Swaps in a minibinder against a RiboL-PSP-HEPN domain-containing protein

The target was a RiboL-PSP-HEPN domain-containing protein from the Patescibacteria group.

Target sequence: MDDDIRTSKAILNYILENCIFAYDELCKVNKELVAGMSLGSNADVNHLGALNRMIQDYLIIRVGGLFDRTEYRANGGNDEVVSFEKLFSTHQGYQKIKSEEIIKYIIEQRHNFVAHTNKSHVENNFPITAKICNSNLKEQLVDLQNLLKD

Starting binder sequence: MKFILKLKINGEEFIIFLEIEKKGEILHVKLFGKEFEVTKENQDEKLKKVFKKEPYDPLVAANFIQHIIIALSEVLSQD

A model of the two together, with the target as the first chain:
């Protein structure tokens, strides 16, 4: 259905716009963290660290969800989940993006976050990170937007 | 460059002192009275080894390591 596909693409683009904004904010937070540390100030690096974790969690969940297969999540309502995997699973450009190191990392982290909630191992508690900001994630998000434009 | 990291984790405050100097693609680090060199490729492994010798809770150590990696990335990006 043309209207259903158009609605799905609008939803995906809205999510992508928010993810791009969040990526830029994460990089700003990381620069502010370094500035706060280098000045020897009482700057509240704990607030910036908490913000880093919140933006990181947002990106992991929302970007990871773009690649979700989705129909196995929950009975009674999850058959309407929108993702790039549902619309573009056989598209070569999509598969290239899905194979990027940062995308694989995010998908893995989202799986670990959901599957291992309250697991005590430190690496799964999502400390702050430089990895997302120091990656080509923004380029991949823009490439996904371009897929929506045909 | 000299850094002071003051973190509050689970209601407890922690402070460490860190010095980083760029020598090309290699970073010279002073931490816990020790001096060592790191590259972008080995910094995570070397920092984990350094923190294993310290009495920090694993969550606290992981947070400090990631703050240090962010600082290393910023110093490395300077010309």
């Amino acid at each position: 259905m043309d209207d259903d596909i158009r609605t799905s693409k609008a939803i995906l683009n809205y999510i992508l716009e928010n993810c791009i904004f969040a990526y830029d904010e994460l990089c700003k937070v990381n620069k502010e963290l370094v500035a706060g540390m280098s000045l020897g100030s009482n700057a509240d690096v704990n607030h910036l660290g908490a913000l880093n974790r919140m933006i990181q969690d947002y990106l992991i969940i929302r970007v990871g969800g773009l690649f979700d297969r989705t129909e196995y999540r929950a009975n009674g309502g999850n058959d309407e989940v929108v993702s790039f995997e549902k619309l573009f699973s056989t598209h070569q450009g999509y598969q290239k993006i899905k194979s990027e190191e940062i995308i694989k990392y995010i998908i893995e982290q989202r799986h670990n976050f959901v599957a291992h909630t309250n697991k005590s191992h430190v690496e799964n508690n999502f400390p702050i990170t430089a990895k997302i900001c120091n990656s080509n994630l923004k380029e991949q998000l823009v490439d996904l937007q371009n897929l929506l434009k045909d | 460059m000299k850094f002071i990291l003051k973190l509050k984790i689970n209601g407890e405050e922690f402070i460490i002192f860190l010095e980083i100097e760029k020598k090309g693609e290699i970073l010279h680090v002073k931490l816990f009275g020790k001096e060592f060199e790191v590259t972008k490729e080995n910094q995570d492994e070397k920092l984990k080894k350094v923190f294993k010798k310290e009495p920090y809770d694993p969550l606290v150590a992981a947070n400090f390591i990631q703050h240090i990696i962010i600082a290393l990335s910023e110093v490395l990006s300077q010309d």

Every structure and every effect on binding described here was predicted by computation, not measured.

1. Swapping L5M, L7M and I70Y into the starting binder was predicted to impair binding. Positions 5 and 7 lay on its first strand and position 70 on its second helix. Neither version could be placed reliably on the target, so contacts offered no explanation. The starting sequence remained the working design.

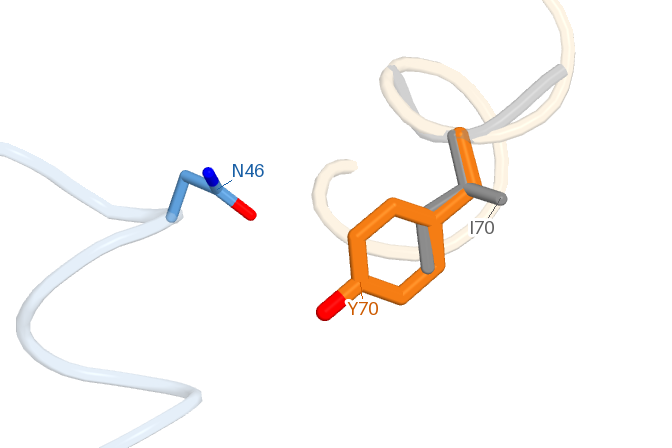
I70Y near target N46, with the old binder laid onto the new pose; close-ups show the old side chain in gray, the new in orange and target residues in blue. Throughout, dashed lines are the polar contacts of just the one model drawn; some don't hold up in repeat predictions, and the text doesn't count them.

2. K6P and L7V in the first strand, with S77D in the second helix, gave a poorer predicted binder and were dropped. Placement was again uncertain before and after. Proline lacks the backbone NH used in strand pairing, which may have contributed.

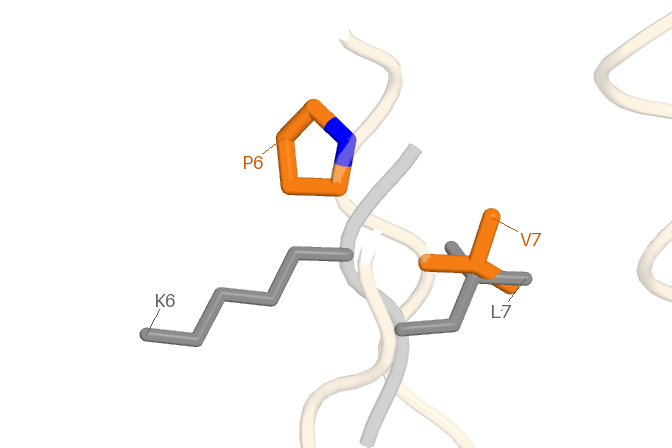
K6P and L7V, with the old binder laid onto the new pose and no target residue near enough to draw.

3. With I4K, E13Q and K48R, the modelled interaction got stronger, and the binder took up a defined position. On the first strand, K4 made a backbone-to-backbone hydrogen bond with target M37 and rested against target L39. R48, on the first helix, hydrogen-bonded to the backbone of target F126, while Q13 on the second strand had no lasting contact. Lysine's long hydrocarbon stem can lie against a leucine while its charge stays in water, but no swap could be credited alone. All three entered the working design.

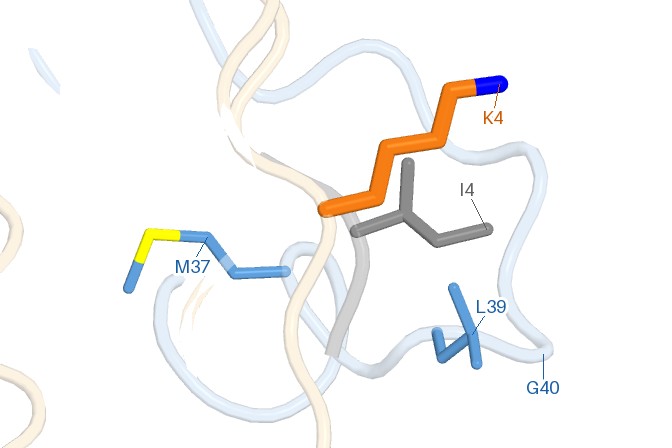
I4K beside target M37, L39 and G40.

4. L5F and E74A were expected to hurt and were not kept. L5 had lain against target M37, and E74, on the second helix, had touched target V34 and hydrogen-bonded to target N134. The candidate had no dependable placement. Alanine cannot make that side-chain bond, and a rigid ring may have crowded the methionine; the two effects were not separated.

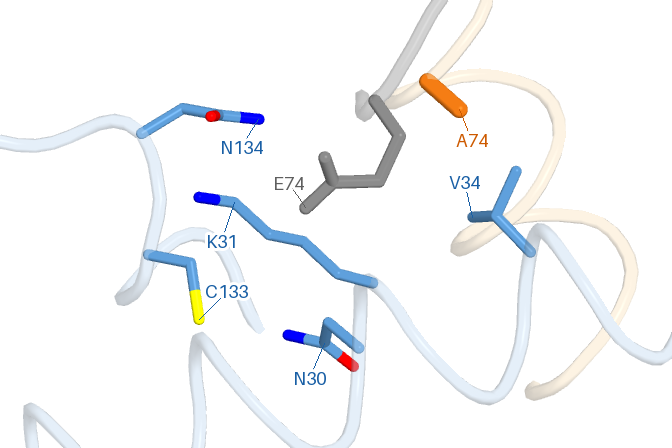
E74A with target K31, V34 and N134.

5. The second-helix swaps A62Y and E74D left predicted binding about the same. Y62 kept alanine's contact with target F126 and added a hydrogen bond to the backbone of target P127, while D74 still met target V34. However, binder position 74 and S73 lost their hydrogen bonds to target N134, and Q66 lost its bond to target R53. Gains and losses may have cancelled, and the working design stood.

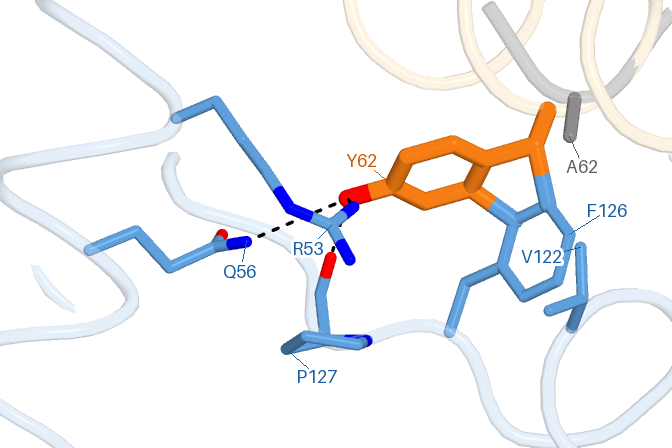
A62Y near target R53, F126 and P127.

6. The modelled interaction weakened with H67Y, E74W and S77Q, all on the second helix. H67 had nestled against target L33 and M37, E74 had engaged target V34 and N134, and S77 had touched that same asparagine. The candidate could not be positioned with confidence and was set aside. Larger aromatic rings may have been too bulky for this helix face.

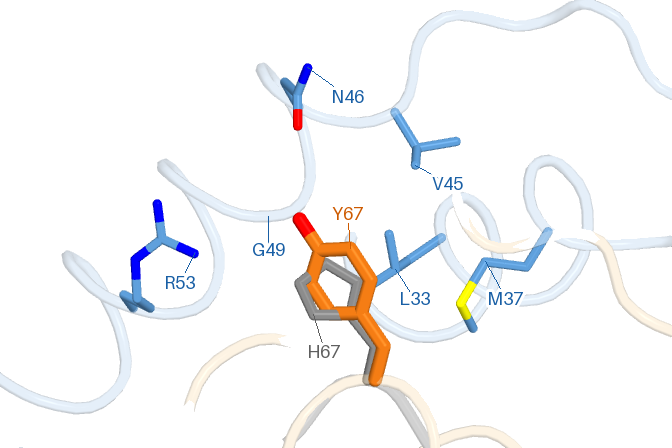
H67Y among target L33, M37, V45 and G49.

7. K2H, L5M and R48I made little difference to predicted binding and were not adopted. Like lysine, H2 lay against target L39 and bonded to it through the backbone, and M5 preserved the contact with target M37. I48 traded the hydrogen bond to target F126 for nonpolar contact with target I128, and binder D44 gained a salt bridge to target K131. The strand's backbone pairing evidently did not require lysine at position 2.

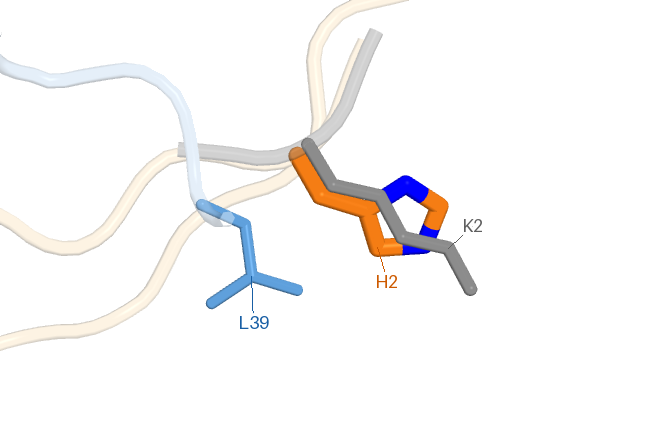
K2H next to target L39.

8. R48F with I69K was predicted to impair binding severely, and both were discarded. R48 had bonded to the backbone of target F126, and I69, on the second helix, had covered target A130; afterwards no reliable arrangement emerged. Since the arginine's bond had been dispensable in candidate 7, the likelier causes were the ring's bulk or a charge placed against a nonpolar alanine.

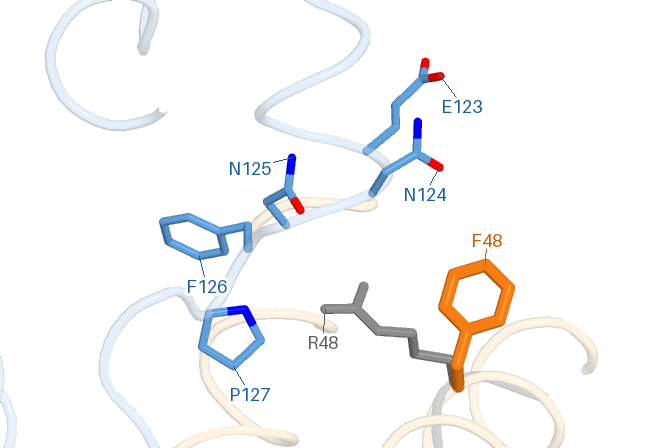
R48F near target N125, F126 and P127, with the candidate laid onto the earlier design's pose.

9. K4I, K8L and I70Q produced a much poorer predicted binder, which had no trustworthy placement and was dropped. K4 had engaged target M37 and L39, the backbone of K8 had bonded to target N46, and I70 had sat against target N30 and L33. Undoing I4K may have mattered, as may putting a polar amide beside the target's leucine.

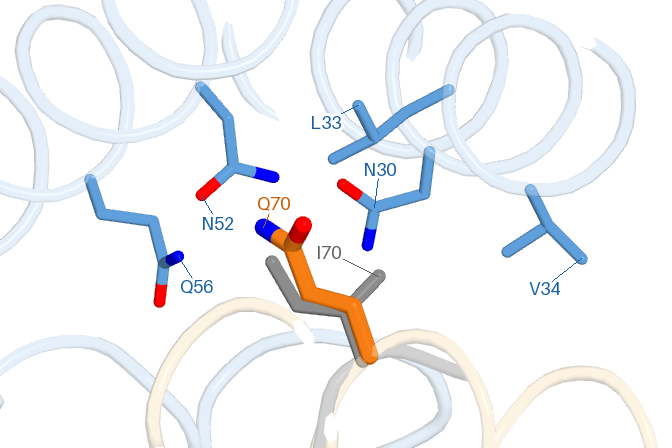
I70Q near target N30, L33 and V34, with the candidate laid onto the earlier design's pose.

10. K8M and F17Y were expected neither to help nor to hurt. M8 kept the hydrogen bond to target N46, which used the binder's backbone and so did not call for lysine. On the second strand, Y17 leaned on target L39 as phenylalanine had, its hydroxyl adding no evident interaction. The working design was unchanged.

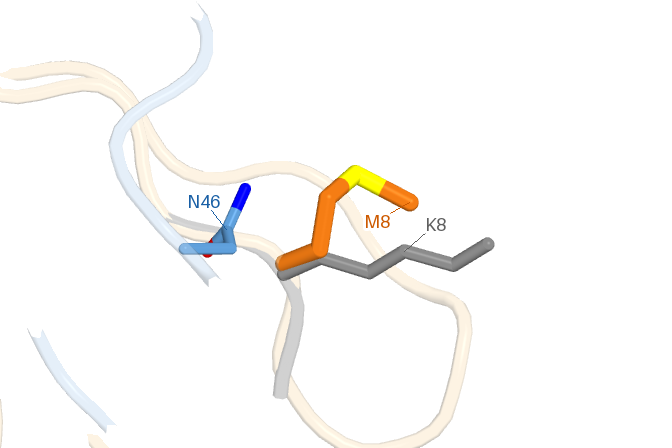
K8M beside target N46.

11. K6N and Q43M were predicted to improve binding. On the first strand, N6 only grazed target V45 and N46, as lysine had, and position 43 on the first helix had no persistent target contact in either form. Elsewhere, binder F3 gained contact with target S38. The swapped residues' own contacts did not explain the gain, which may have been indirect. Both joined the working design.

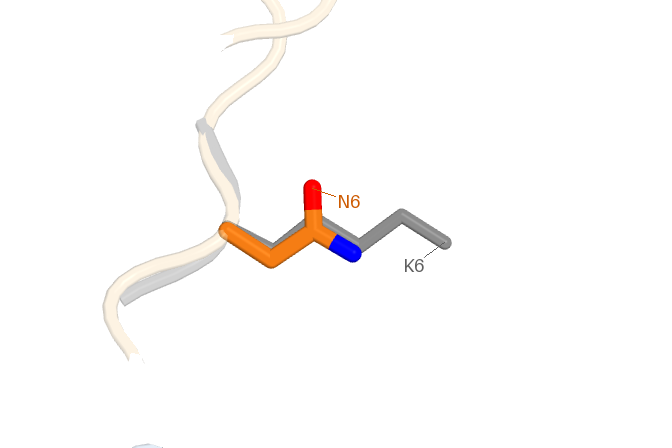
K6N, with no target residue near enough to draw.

12. D44S and Q66N made the modelled interaction far weaker and were rejected. D44, on the first helix, had only brushed target K131, whereas Q66, on the second, had hydrogen-bonded to target N52 and R53. The candidate's position became uncertain. Asparagine carries the same amide one carbon closer to the backbone and may have fallen short of those partners, although D44S could not be cleared.

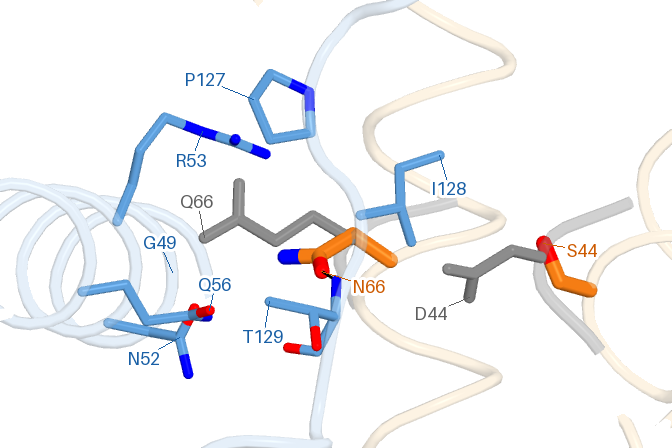
Q66N and D44S with target N52, R53 and I128.

13. Predicted binding held roughly steady with A71V and E74H, and neither was retained. V71, on the second helix, stayed at the fringe of target V34 and M37. In the working design E74 now formed a salt bridge with target K31; histidine gave that up but still touched target V34, while binder F3 lost its contact with that valine. The salt bridge therefore seemed dispensable here.

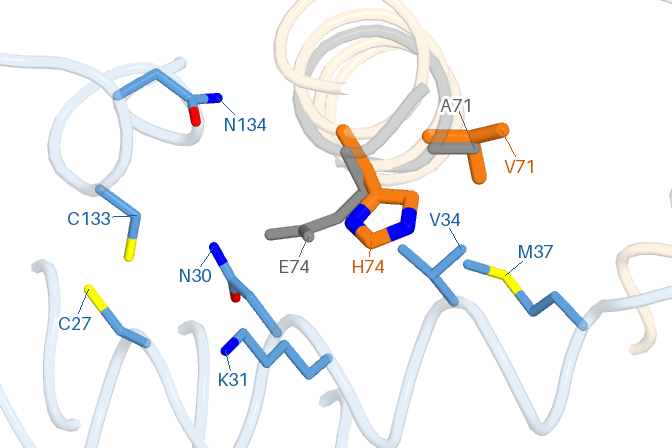
E74H and A71V near target K31, V34 and M37.

14. The candidate carrying K8R, K40R and Q66A was a poorer predicted binder and went no further. R8 kept the backbone bond to target N46, and loop residue 40 remained in marginal contact with target N134. A66 touched target T129 but could not replace glutamine's hydrogen bonds to target N52 and R53. As both arginine swaps conserved charge and contacts, Q66A was the likeliest cause.

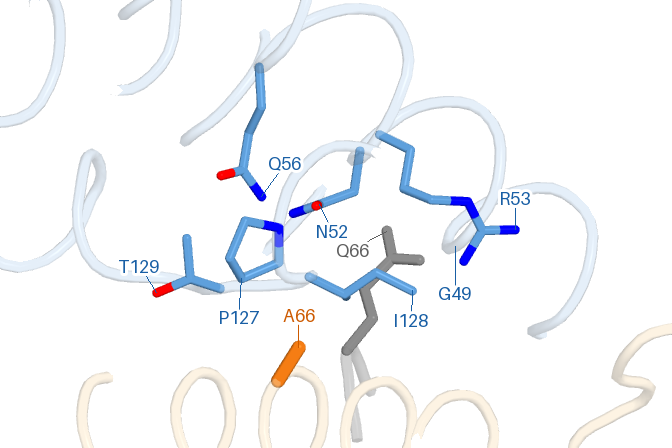
Q66A with target N52, R53 and T129.

15. L5M, N6P and S73N were expected to hurt badly and were left behind. L5 had met target M37, N6 had skimmed target V45 and N46, and S73, on the second helix, had lightly touched target A130 and N134. No clear binding geometry survived. L5M had been tolerated in candidate 7, so suspicion fell on proline distorting the strand, as it may have in candidate 2, or on the larger side chain at 73.

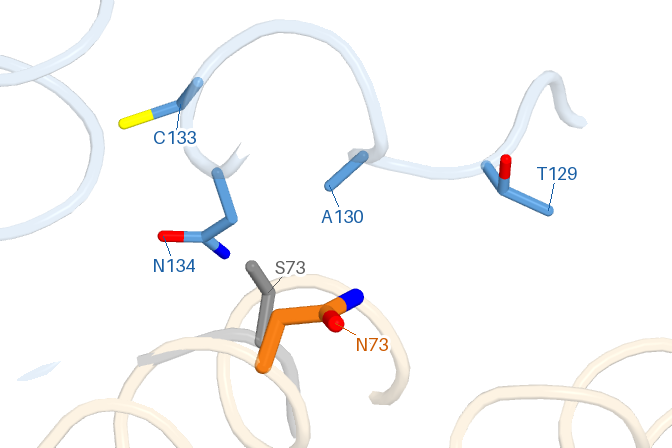
S73N near target A130 and N134.

16. Q13D and D44E had no appreciable effect on the modelled interaction, so the working design stayed. Position 13 still made no regular contact with the target. The longer E44 reached target I128, where aspartate had just grazed target K131, but this brought no apparent benefit.

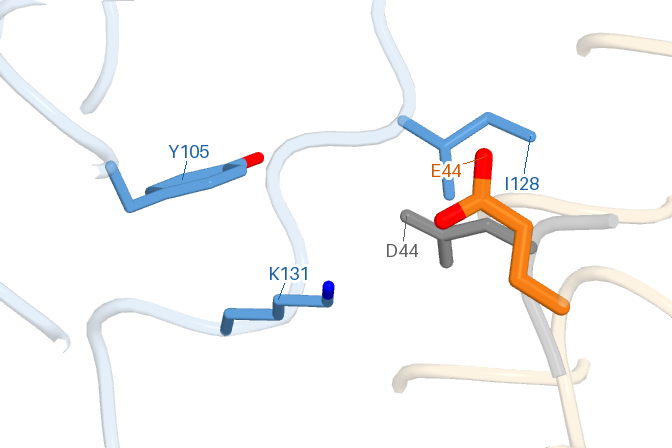
D44E with target Y105, I128 and K131.

17. L5F, I70V and E74D were predicted to impair binding greatly and were not carried forward. L5 had contacted target M37, I70 target N30 and L33, and E74 target K31 and V34; the new residues could not be located reliably. E74D had been tolerated in candidate 5, whereas L5F had also featured in the weaker candidate 4. Excess bulk at position 5 or too little reach at 70 was thus the more plausible cause.

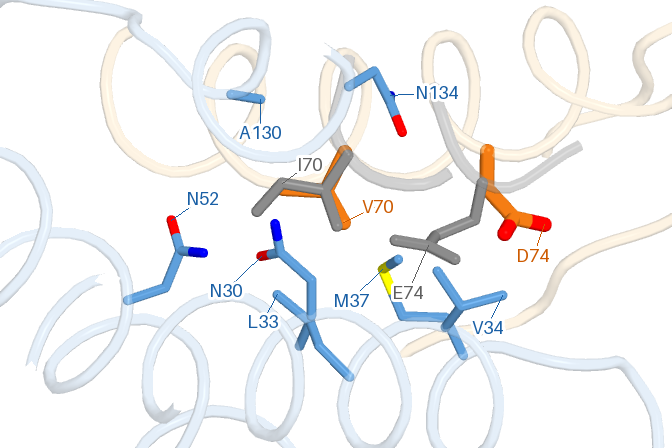
I70V and E74D beside target N30, L33 and V34.

18. With P58K, L59E and H67L, all on the second helix, the modelled interaction got much stronger. P58 had rested on target E123 and L59 had brushed target V122, but neither replacement held a target contact. L67 kept histidine's contacts with target L33 and M37 and also reached target I128.
The binder shifted: A62 moved from target F126 to P127, and N63 gained contact with that proline and a hydrogen bond to the backbone of target I128. Q66 lost its bonds to target N52 and R53, so those were unnecessary in the new arrangement. Leucine plausibly suited this nonpolar patch better than histidine, though releasing the contacts at 58 and 59 may also have allowed the shift. All three swaps were kept.

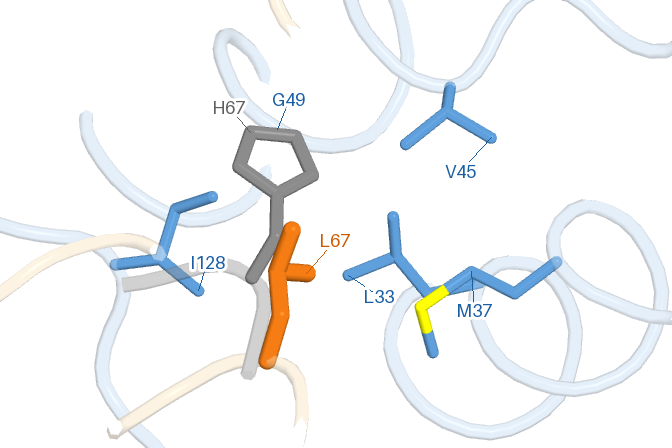
H67L among target L33, M37 and I128.

Candidate 18 was the best design overall, a far better predicted binder than the start, with a confidently modelled interface. It carried I4K, K6N, E13Q, Q43M, K48R, P58K, L59E and H67L.

Final binder sequence: MKFKLNLKINGEQFIIFLEIEKKGEILHVKLFGKEFEVTKENMDEKLRKVFKKEPYDKEVAANFIQLIIIALSEVLSQD

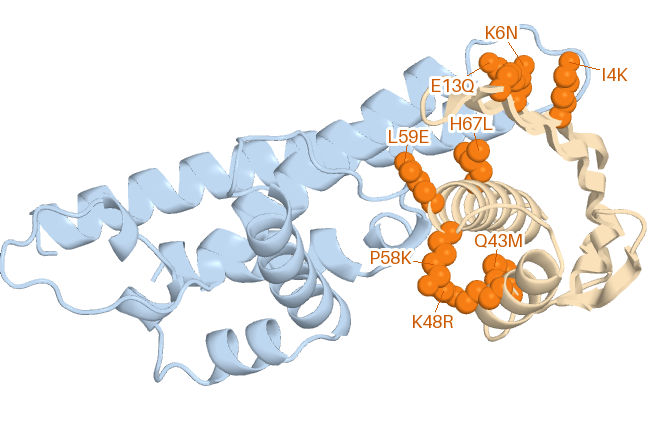
The whole final complex, with the target in pale blue, the binder in pale orange and side chains that differ from the start as orange spheres.

The predictions favored a binder that held this target with a strand and a helix. On the first strand, K2 and K4 paired their backbones with target L39 and M37, and the backbone of K8 bonded to target N46. Side-chain choice was fairly free at positions 2 and 8, while lysine at 4 was present in every well-placed design. Hydrophobic residues supplied the packing: F3 against target V34, M37 and S38, leucine or methionine at 5 against target M37, and L7 against target I128.

On the second helix, the predictions favored aliphatic side chains in the middle, with L67 against target L33, M37 and I128, I69 against target A130, and I70 against target N30 and A130. The small A62 met target P127. Polar residues completed the face: N63 and Q66 bonded to the backbones of target I128 and A130 respectively, and S73 to target N134. E74 paired with target K31 and touched target V34, although aspartate and histidine had been tolerated there.

The swaps to avoid, on these predictions, were proline at 6, phenylalanine at 5, shorter side chains at 66, large aromatics at 48, 67 or 74, lysine at 69, and tyrosine, glutamine or valine at 70. Each was tried only alongside other swaps, and before the binder shifted, so each remained a suspect rather than a proven cause.